# Mutating a nanobody against a bacterial DUF5615 domain-containing protein

The nanobody covers one face of a helix and the neighbouring β-strand on its target, a bacterial DUF5615 domain-containing protein. The helix presents leucine, methionine and histidine side chains among charged ones, while the strand offers exposed backbone and several basic residues.

Target sequence: MRLLVDMNLSPDWIPVLEAWGWEAIHWIDVGAPNAPDTELLAHARDKDRIVLTQDLDFAQLLFAARETGPSVVILRIADEFDSAVRLHVCEMIRLAAEDLTNGALLTISASRARLRKLPI

Starting nanobody: QVQLVESGGALVQPGGSLRLSCAASGFTFSTPVASWYRQAPGKEREWVAAITFGDDRTSYEDSVKGRFTISRDDARNTVYLQMNSLKPEDTAVYYCARYVRRGLLLERYWGQGTQVTVSS

In silico complex, binder last:
């Protein structure tokens, strides 16, 4: 899997994701820090990357676009710096890996995650 | 149906040792993570240790590092927590957790818990 980490998540996620065998880049190394979410999605689609974000607005953008990609993982978590939370998030992503490769929205909360296949 | 059963909790003196077990049934054993949590009276449930299937990567909360060891036995579908050098602060109900996928819903399941009491 190849991920793109949004500005609302720490670059510290890069080594976390790479430890699971995934390629990851952070938006700070790609484009303008204040770029609109639509630009981030367009880049992810063009480069075949899965977006990792805390911004719920990505779900609305996916719904409006009615496209089969890019896949998005939305985190609804309390503390992105907590090692237990990071472990939980990566386990949920791994469980959903096939769906995320094929086009999906994954929303991860403290105890569960839900998949929606694209288009939504 | 998924069922997790913890056992091995007891009353022990400070400096003592216990081995907790978590037996799982009713699901495929391909769950990627097993974890131990604990909940002291009047406190929220906190993470203690985790083991990742496949590569046996382990992680621990700082206060238990060097004293607790998580391990697993795939043949018995069981996860263990070896607890050494126990302190009164380790007094809690210990819960195991496993991850399960049901279609588009991914969930972390809990056992019933086992009581560990460290007191002179």
């Amino acid at each position: 899997m190849r991920l793109l980490v949004d500005m609302n998540l720490s670059p510290d996620w890069i080594p976390v994701l790479e430890a699971w065998g995934w390629e990851a880049i952070h938006w700070i190394d790609v484009g303008a820090p204040n770029a609109p979410d639509t630009e981030l999605l367009a880049h992810a689609r063009d480069k075949d990357r899965i977006v990792l974000t805390q911004d719920l607005d990505f779900a609305q953008l996916l719904f409006a676009a009615r496209e089969t990609g890019p896949s998005v993982v939305i985190l609804r978590i309390a503390d992105e710096f907590d090692s237990a939370v990071r472990l939980h998030v990566c386990e949920m992503i791994r469980l959903a890996a096939e769906d995320l490769t094929n086009g999906a929205l994954l929303t991860i909360s403290a105890s569960r995650a839900r998949l929606r296949k694209l288009p939504i | 149906q998924v069922q997790l059963v913890e056992s091995g909790g007891a009353l022990v003196q400070p400096g003592g040792s216990l081995r907790l077990s978590c037996a799982a049934s009713g699901f495929t054993f391909s769950t990627p993570v097993a974890s131990w949590y604990r909940q002291a009276p009047g406190k929220e449930r906190e993470w203690v240790a985790a083991i990742t299937f496949g590569d046996d990567r382990t992680s621990y909360e700082d206060s238990v590092k060097g004293r607790f060891t998580i391990s697993r036995d795939d043949a018995r579908n069981t996860v263990y927590l070896q607890m050494n050098s126990l302190k009164p602060e380790d007094t809690a109900v210990y819960y195991c957790a496993r991850y399960v996928r049901r279609g588009l819903l991914l969930e972390r399941y809990w056992g019933q818990g086992t009581q560990v009491t460290v007191s002179s």

Every structure here is computed, and every outcome is inferred from those models rather than measured. Numbering is sequential along each chain and follows no antibody scheme.

At the start, the binder's CDR3 loop runs beside the strand, with L104, L106 and R108 making backbone hydrogen bonds to target L115, A113 and S111. Binder P32 and V33 in CDR1, and Y99 and R101 in CDR3, meet the helix. Each mutant is built on and compared with the incumbent, the best design so far.

## V33L/L106I/R108L

Binder V33 rests against target E91, and L106 lies among target M92, L95, A113 and L115. R108 hydrogen-bonds to the target backbone at A110 and S111.

The mutant is predicted to be strongly beneficial and becomes the incumbent. The pose shifts: L33 reaches target L87, H88 and E91, I106 contacts target M92, L95 and A96 while keeping its backbone bond, and L108 lies against target S111. Better hydrophobic coverage of the helix may be responsible, though no mutation is tested alone.

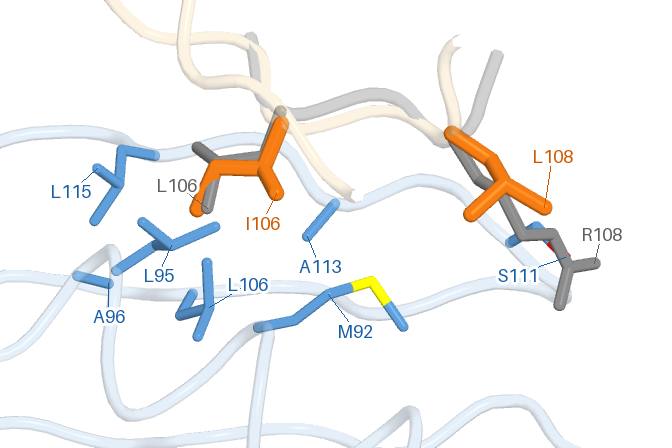
L106I and R108L near target M92, L95, A96 and S111, with old side chains gray, new ones orange and target residues blue. Each close-up shows one of several predicted models, with close polar atoms joined by dashes; the discussion ignores those that don't recur across predictions.

## L33Q/T52I/R57S

Binder L33 spans target L87, H88 and E91. In CDR2, T52 touches target L87 and R57 bonds to the backbone of target A19.

This combination scores far below the incumbent. Q33 hydrogen-bonds to target E91 but leaves the other two helix residues, I52 meets target R94, and S57 has no steady partner. The new polar bond probably fails to repay the lost packing and backbone contact.

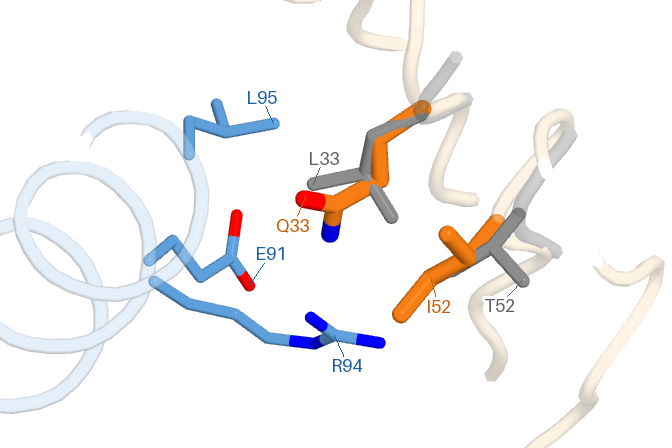
L33Q and T52I near target E91, R94 and L95, with the old binder overlaid on the new pose.

## L33R/S59L/I106M

Binder L33 covers target L87, H88 and E91, S59 grazes target S83 and L87, and I106 sits against target M92, L95 and A96.

The prediction is strongly deleterious. R33 forms a salt bridge with target E91 but also approaches the positive target R94. L59 contacts target L87, and M106 extends to target A113 and L115. Repulsion and lost packing around position 33 may outweigh these gains.

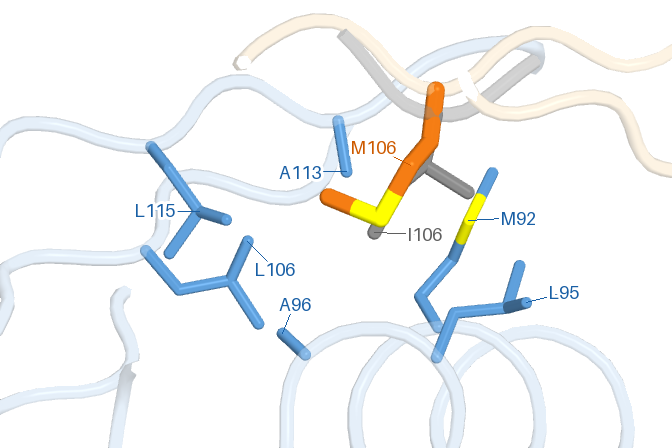
I106M among target M92, L95, A96, A113 and L115.

## P32Y/R57M/I106Y

Binder P32 touches target W20, E91 and R94, R57 bonds to target A19, and I106 contacts target M92, L95 and A96.

Together the mutations are predicted to be severely damaging. No reliable pose emerges, so new contacts cannot be read. One possibility is that tyrosine is too bulky for the space that I106 fills between helix and strand.

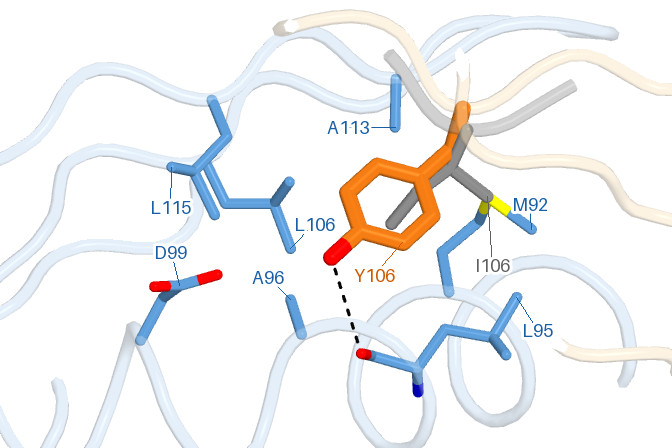
I106Y near target M92, L95, A96, D99 and L115.

## S30T/P32L/T52N

Binder S30 has no stable target contact, P32 lies against target W20, E91 and R94, and T52 touches target L87.

This mutant scores above the incumbent and replaces it. In a shifted pose, L32 settles on target L95, N52 only brushes target R94, and T30 stays free. Framework Y37 and W47 now meet target L87, although L33 keeps only target E91 and binder E44 nears the like-charged target D82. The gain plausibly comes from this rearranged hydrophobic packing.

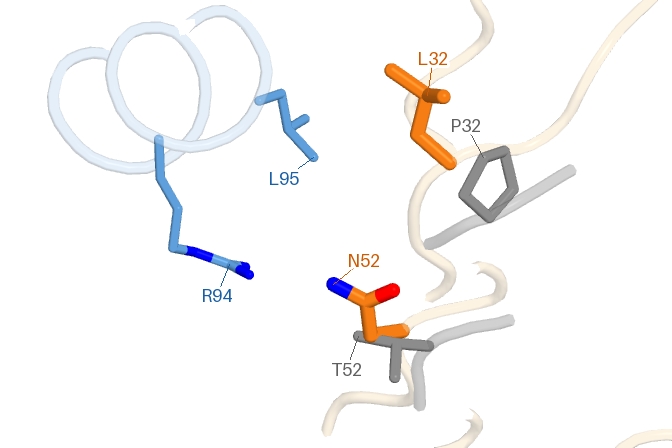
P32L and T52N beside target R94 and L95, with the old binder overlaid on the new pose.

## L32P/L33T/A34S

In CDR1, L32 contacts target L95 and L33 contacts target E91, while A34 has no lasting partner.

The result falls far below the incumbent. P32 still touches target L95, T33 hydrogen-bonds to target E91 and R94, and S34 adds no contact. As with glutamine and arginine, polar bonds at position 33 may be a poor trade for leucine packing, since water already satisfies such groups.

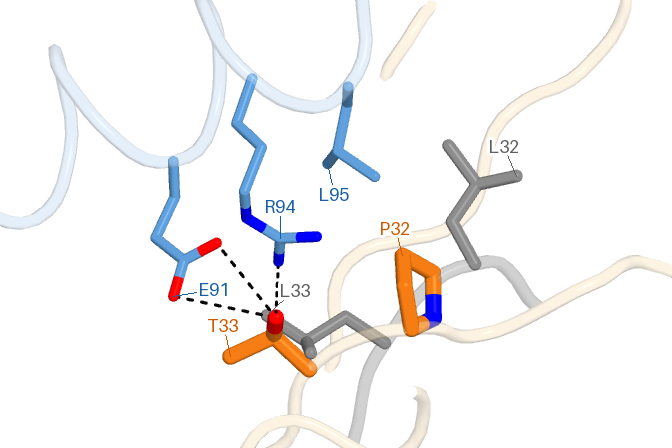
L33T and L32P beside target E91, R94 and L95.

## N52E/I106M/L108N

Binder N52 grazes target R94, I106 contacts target M92, L95 and A96, and L108 now rests on target H88 and S111.

These mutations are predicted to be strongly deleterious. E52 gains a salt bridge to target R94, and both CDR3 positions keep their backbone bonds. However, M106 loses target A96, N108 loses its packing, and binder W47 leaves target L87. Reduced nonpolar contact is the likely cost.

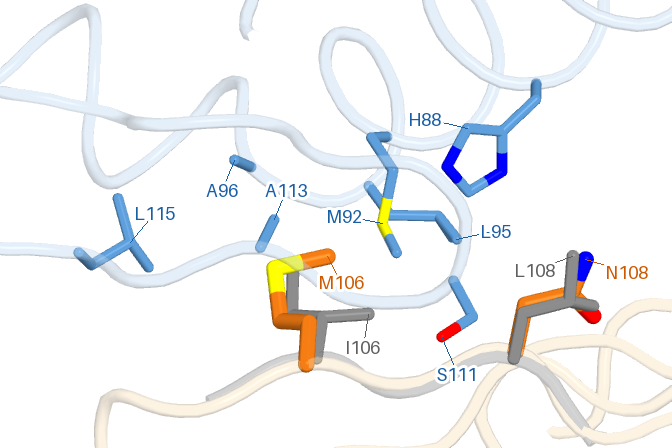
I106M and L108N near target H88, M92, L95 and S111.

## R101T/L104D/I106V

Binder R101 makes a salt bridge with target D99. L104 holds target L115 through both backbone and side chain, and I106 bonds to target A113 while touching the helix.

The mutant scores far below the incumbent and has no dependable pose. Removing a positive charge and adding a negative one near a hydrophobic patch could both hurt, and the smaller valine may underfill its site.

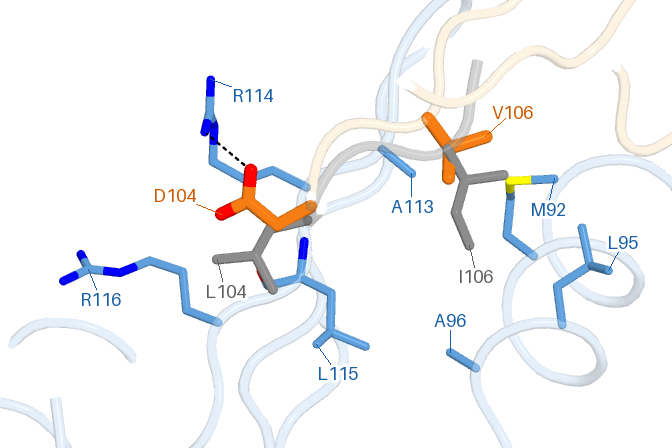
I106V and L104D near target M92, L95, A113 and L115.

## L33W/Y99K/R101N

Binder L33 touches target E91, and R101 pairs with target D99. Y99 hydrogen-bonds to target H88 and lies across target H88, E91, M92 and L95.

The set is predicted to be severely damaging, leaving the binder's placement uncertain. Lysine probably cannot replace a broad aromatic ring on the helix, although the bulky tryptophan or the removed arginine could also contribute.

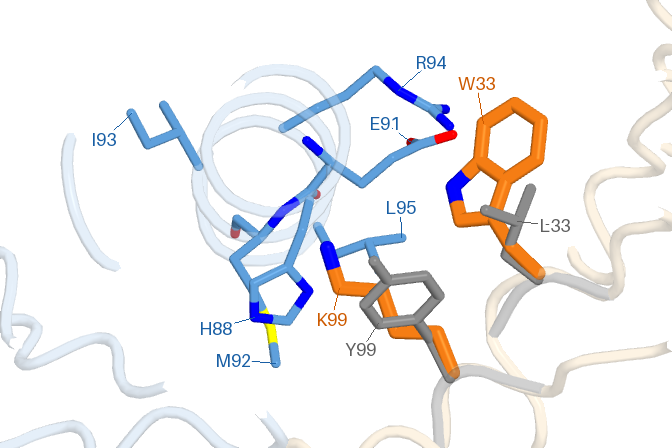
Y99K and L33W overlaid on the earlier design's pose, near target H88, E91, M92 and L95.

## Y99I/L104I/L108W

Binder Y99 covers the middle of the helix, L104 pairs with target L115, and L108 contacts target H88 and S111.

A strongly deleterious effect is predicted, with no trustworthy pose. All three new residues are hydrophobic, which suggests that shape matters too. Isoleucine lacks tyrosine's ring and hydroxyl, and tryptophan needs much more room than leucine.

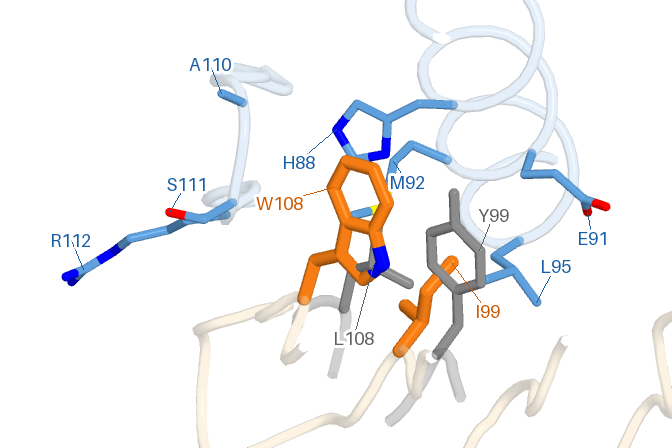
Y99I and L108W near target H88, M92, L95 and S111.

## L32M/L105E/I106Q

Binder L32 rests on target L95, L105 on target R114, and I106 on target M92, L95 and A96.

This mutant scores far below the incumbent, and its docking is unresolved. Glutamate might seem to suit the basic strand, but any such benefit may be overwhelmed by placing glutamine's polar amide in the hydrophobic site at binder position 106.

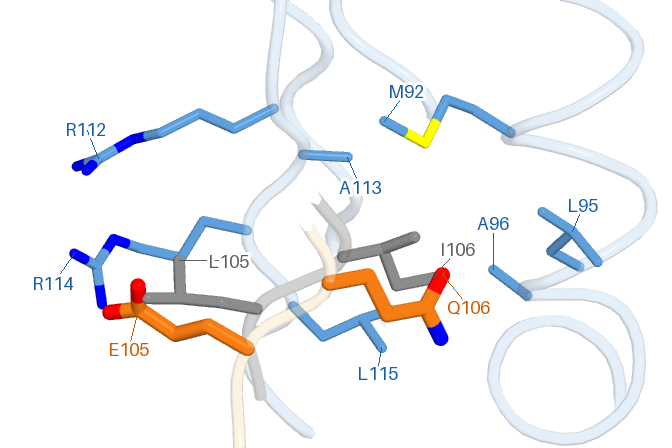
I106Q and L105E overlaid on the earlier design's pose, near target M92, L95, R112 and R114.

## L105Y/I106Y/E107Y

Along CDR3, L105 touches target R114, I106 faces the helix and bonds to target A113, and E107 skims target S111 and R112.

The three tyrosines are predicted to be severely damaging. There is no credible pose to inspect, but consecutive large rings could crowd the strand pairing. This agrees with the earlier mutant containing I106Y, without isolating that mutation.

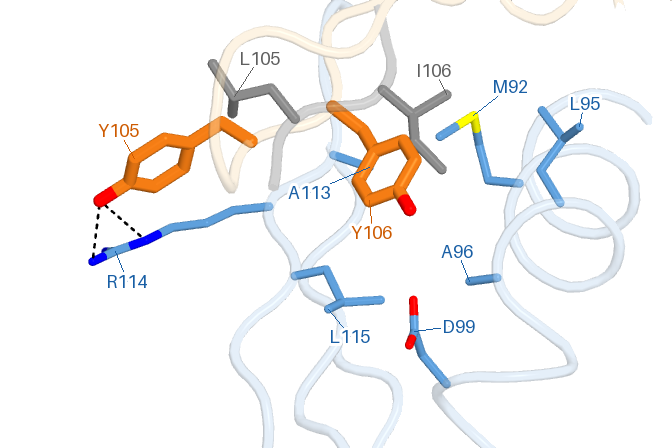
I106Y and L105Y near target M92, L95, R114 and L115.

## F29S/D56G/V100T

Binder F29, D56 and V100 lie in CDR1, CDR2 and CDR3 respectively, and none makes a steady contact with the target.

The mutant is predicted to be advantageous and becomes the incumbent. The new residues also stay off the target. Elsewhere, binder E107 gains a salt bridge with target R112, L104 reaches target K117, and L105 leaves target R114. Direct contacts at the mutated sites do not explain the gain, which may reflect altered loop conformation.

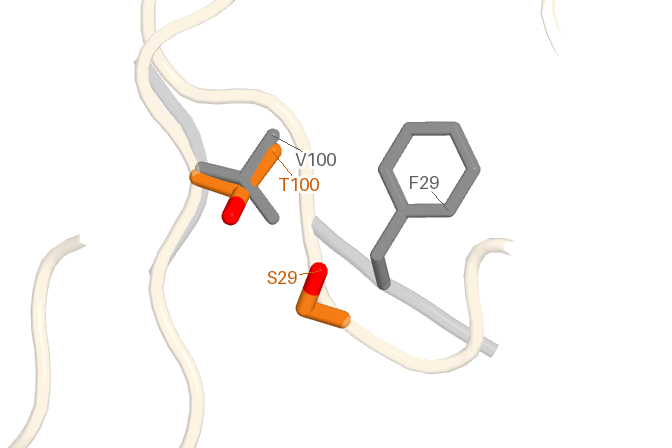
F29S and V100T, with no target residue near enough to draw.

## L33I/I106L/L108R

Binder L33 contacts target E91, I106 contacts target M92 and L95, and L108 contacts target H88 and S111. Both CDR3 mutations restore starting residues.

The combination scores below the incumbent. L106 adds packing with target A113 and L115, and R108 hydrogen-bonds to target H88 and A110. Yet I33 only skims the helix, and framework Y37 and W47 lose target L87, so looser helix coverage may contribute.

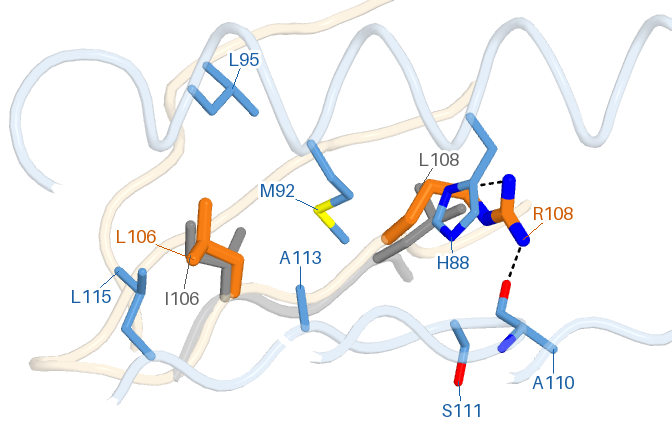
I106L and L108R near target H88, M92, A110, A113 and L115.

## L104G/L105I/I106P

Binder L104 lies against target L115 and K117, and L105 against target R112. I106 touches the helix and makes its backbone bond to target A113.

The predicted effect is strongly deleterious, and no pose is well defined. Proline has no backbone NH to donate, while glycine removes a side chain and adds flexibility, so the pairing with the target strand is probably disrupted.

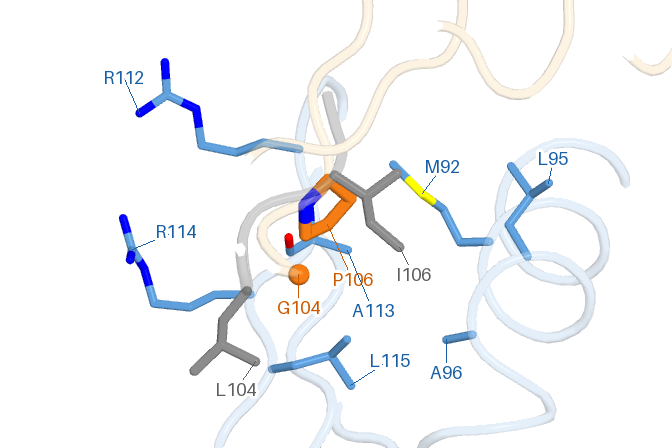
I106P and L104G overlaid on the earlier design's pose, near target M92, L95, A113 and L115.

## N52T/I106L/L108R

Binder N52 now has no stable partner, I106 rests on target M92 and L95, and L108 on target H88 and S111. All three revert to their starting identities.

The reversion is predicted to be deleterious. T52 makes no steady contact, L106 adds target L115, and R108 again bonds to target H88 and A110. These contacts do not explain the drop. Still, both mutants sharing I106L/L108R fall short, suggesting that the isoleucine and leucine pair fits better.

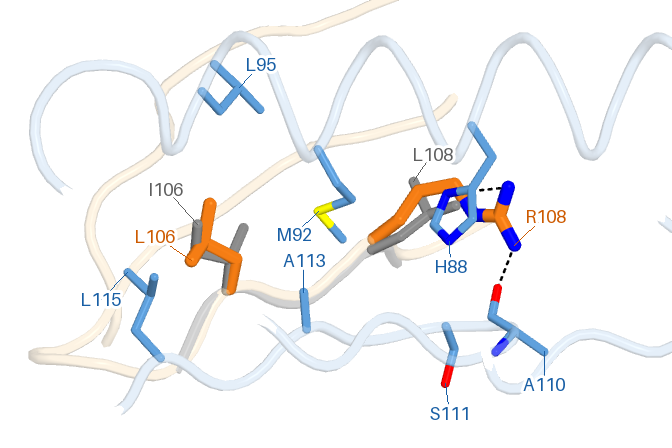
I106L and L108R beside target H88, L95, A110, S111 and L115.

## L32E/L104G/L105D

Binder L32 covers target L95, L104 holds target L115 and K117, and L105 touches target R112.

This mutant scores far below the incumbent. D105 forms salt bridges with target R112 and R114, but E32 and G104 hardly reach the target. The backbone bond to target L115 disappears, as does the bridge from binder R101 to target D99. Exposed charge pairs apparently cannot compensate for these losses.

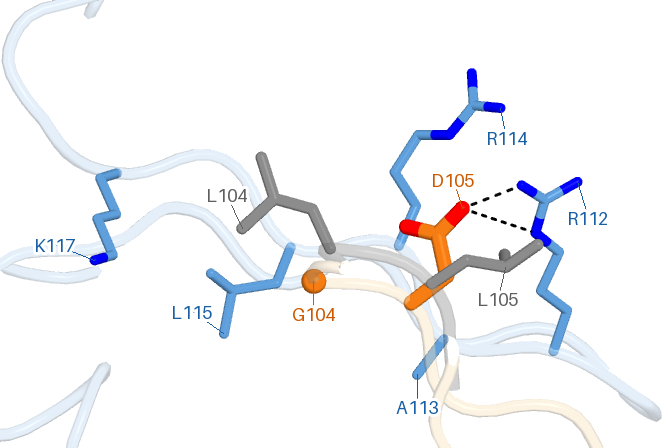
L104G and L105D along target R112, R114, L115 and K117.

## L32Y/Y99N/E107Y

Binder L32 touches target L95, Y99 spans target H88, E91, M92 and L95, and E107 pairs with target R112.

The mutations are predicted to be severely damaging, and the complex has no reliable geometry. Asparagine is probably too small and polar to cover the helix, and tyrosine at position 107 cannot preserve the salt bridge.

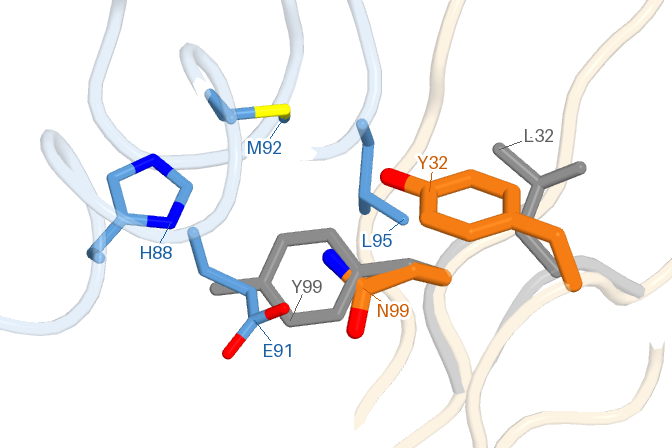
Y99N and L32Y overlaid on the earlier design's pose, near target H88, E91, M92 and L95.

## Y99F/L105G/L108F

Binder Y99 lies on the helix and hydrogen-bonds to target H88, L105 contacts target R112, and L108 contacts target H88 and S111.

The mutant scores far below the incumbent, without a convincing pose. F99 keeps the ring but lacks the hydroxyl, hinting that the hydrogen bond matters. A flexible G105 or a bulky F108 could equally account for the result.

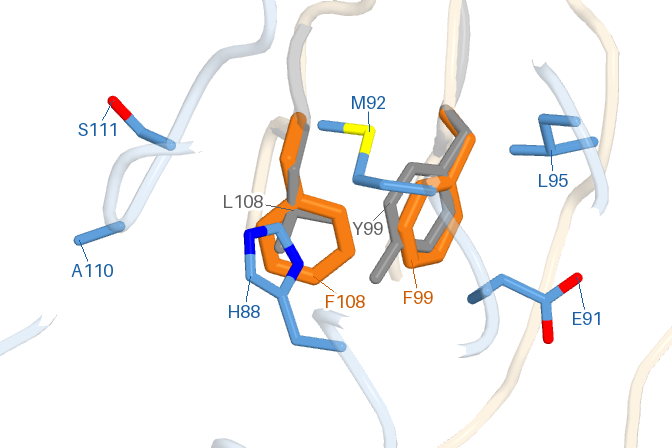
Y99F and L108F overlaid on the earlier design's pose, near target H88, M92, L95 and S111.

## The resulting design

The best design carries F29S/S30T/P32L/V33L/T52N/D56G/V100T/L106I/R108L. It scores far above the start, and its interface is predicted with confidence.

Final nanobody: QVQLVESGGALVQPGGSLRLSCAASGFTSTTLLASWYRQAPGKEREWVAAINFGDGRTSYEDSVKGRFTISRDDARNTVYLQMNSLKPEDTAVYYCARYTRRGLLIELYWGQGTQVTVSS

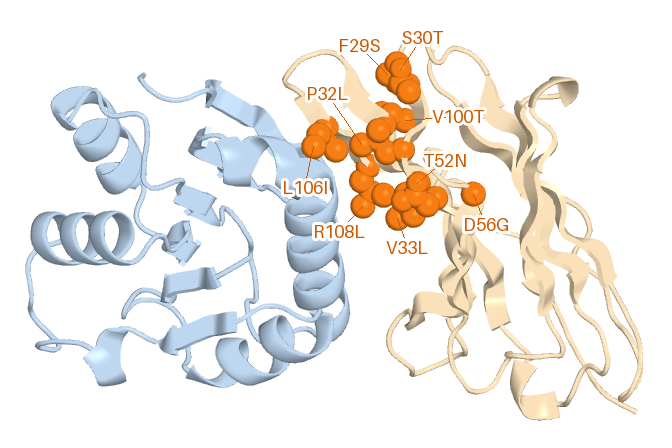
The final complex, with the target pale blue, the binder pale orange and side chains that differ from the start as orange spheres.

## What this target wants from a binder

Because mutations always come in threes here, preferences at single positions are inferences. The predictions favor a CDR3 that pairs its backbone with target S111, A113 and L115 and carries medium-sized aliphatic side chains. Binder L104 rests on target L115 and K117, I106 on target M92 and L95, and L108 on target H88 and S111. Between them, binder L105 and E107 meet target R112 through packing and a salt bridge.

On the helix, the predictions favor tyrosine at binder position 99, with its broad packing and its bond to target H88, and arginine at 101 opposite target D99. Leucines at binder positions 32 and 33 cover target L95 and E91, while the framework aromatics Y37 and W47 cover target L87. Loop residues that never touch the target can also help.

The predictions disfavor glycine, proline or added aromatic bulk in the pairing stretch of CDR3, polar residues at binder positions 33, 104, 106 and 108, and replacement of Y99. Every mutant that gains a salt bridge directly through a new side chain also loses packing and scores far lower, so the models favor preserving hydrophobic fit and backbone pairing over adding charge pairs.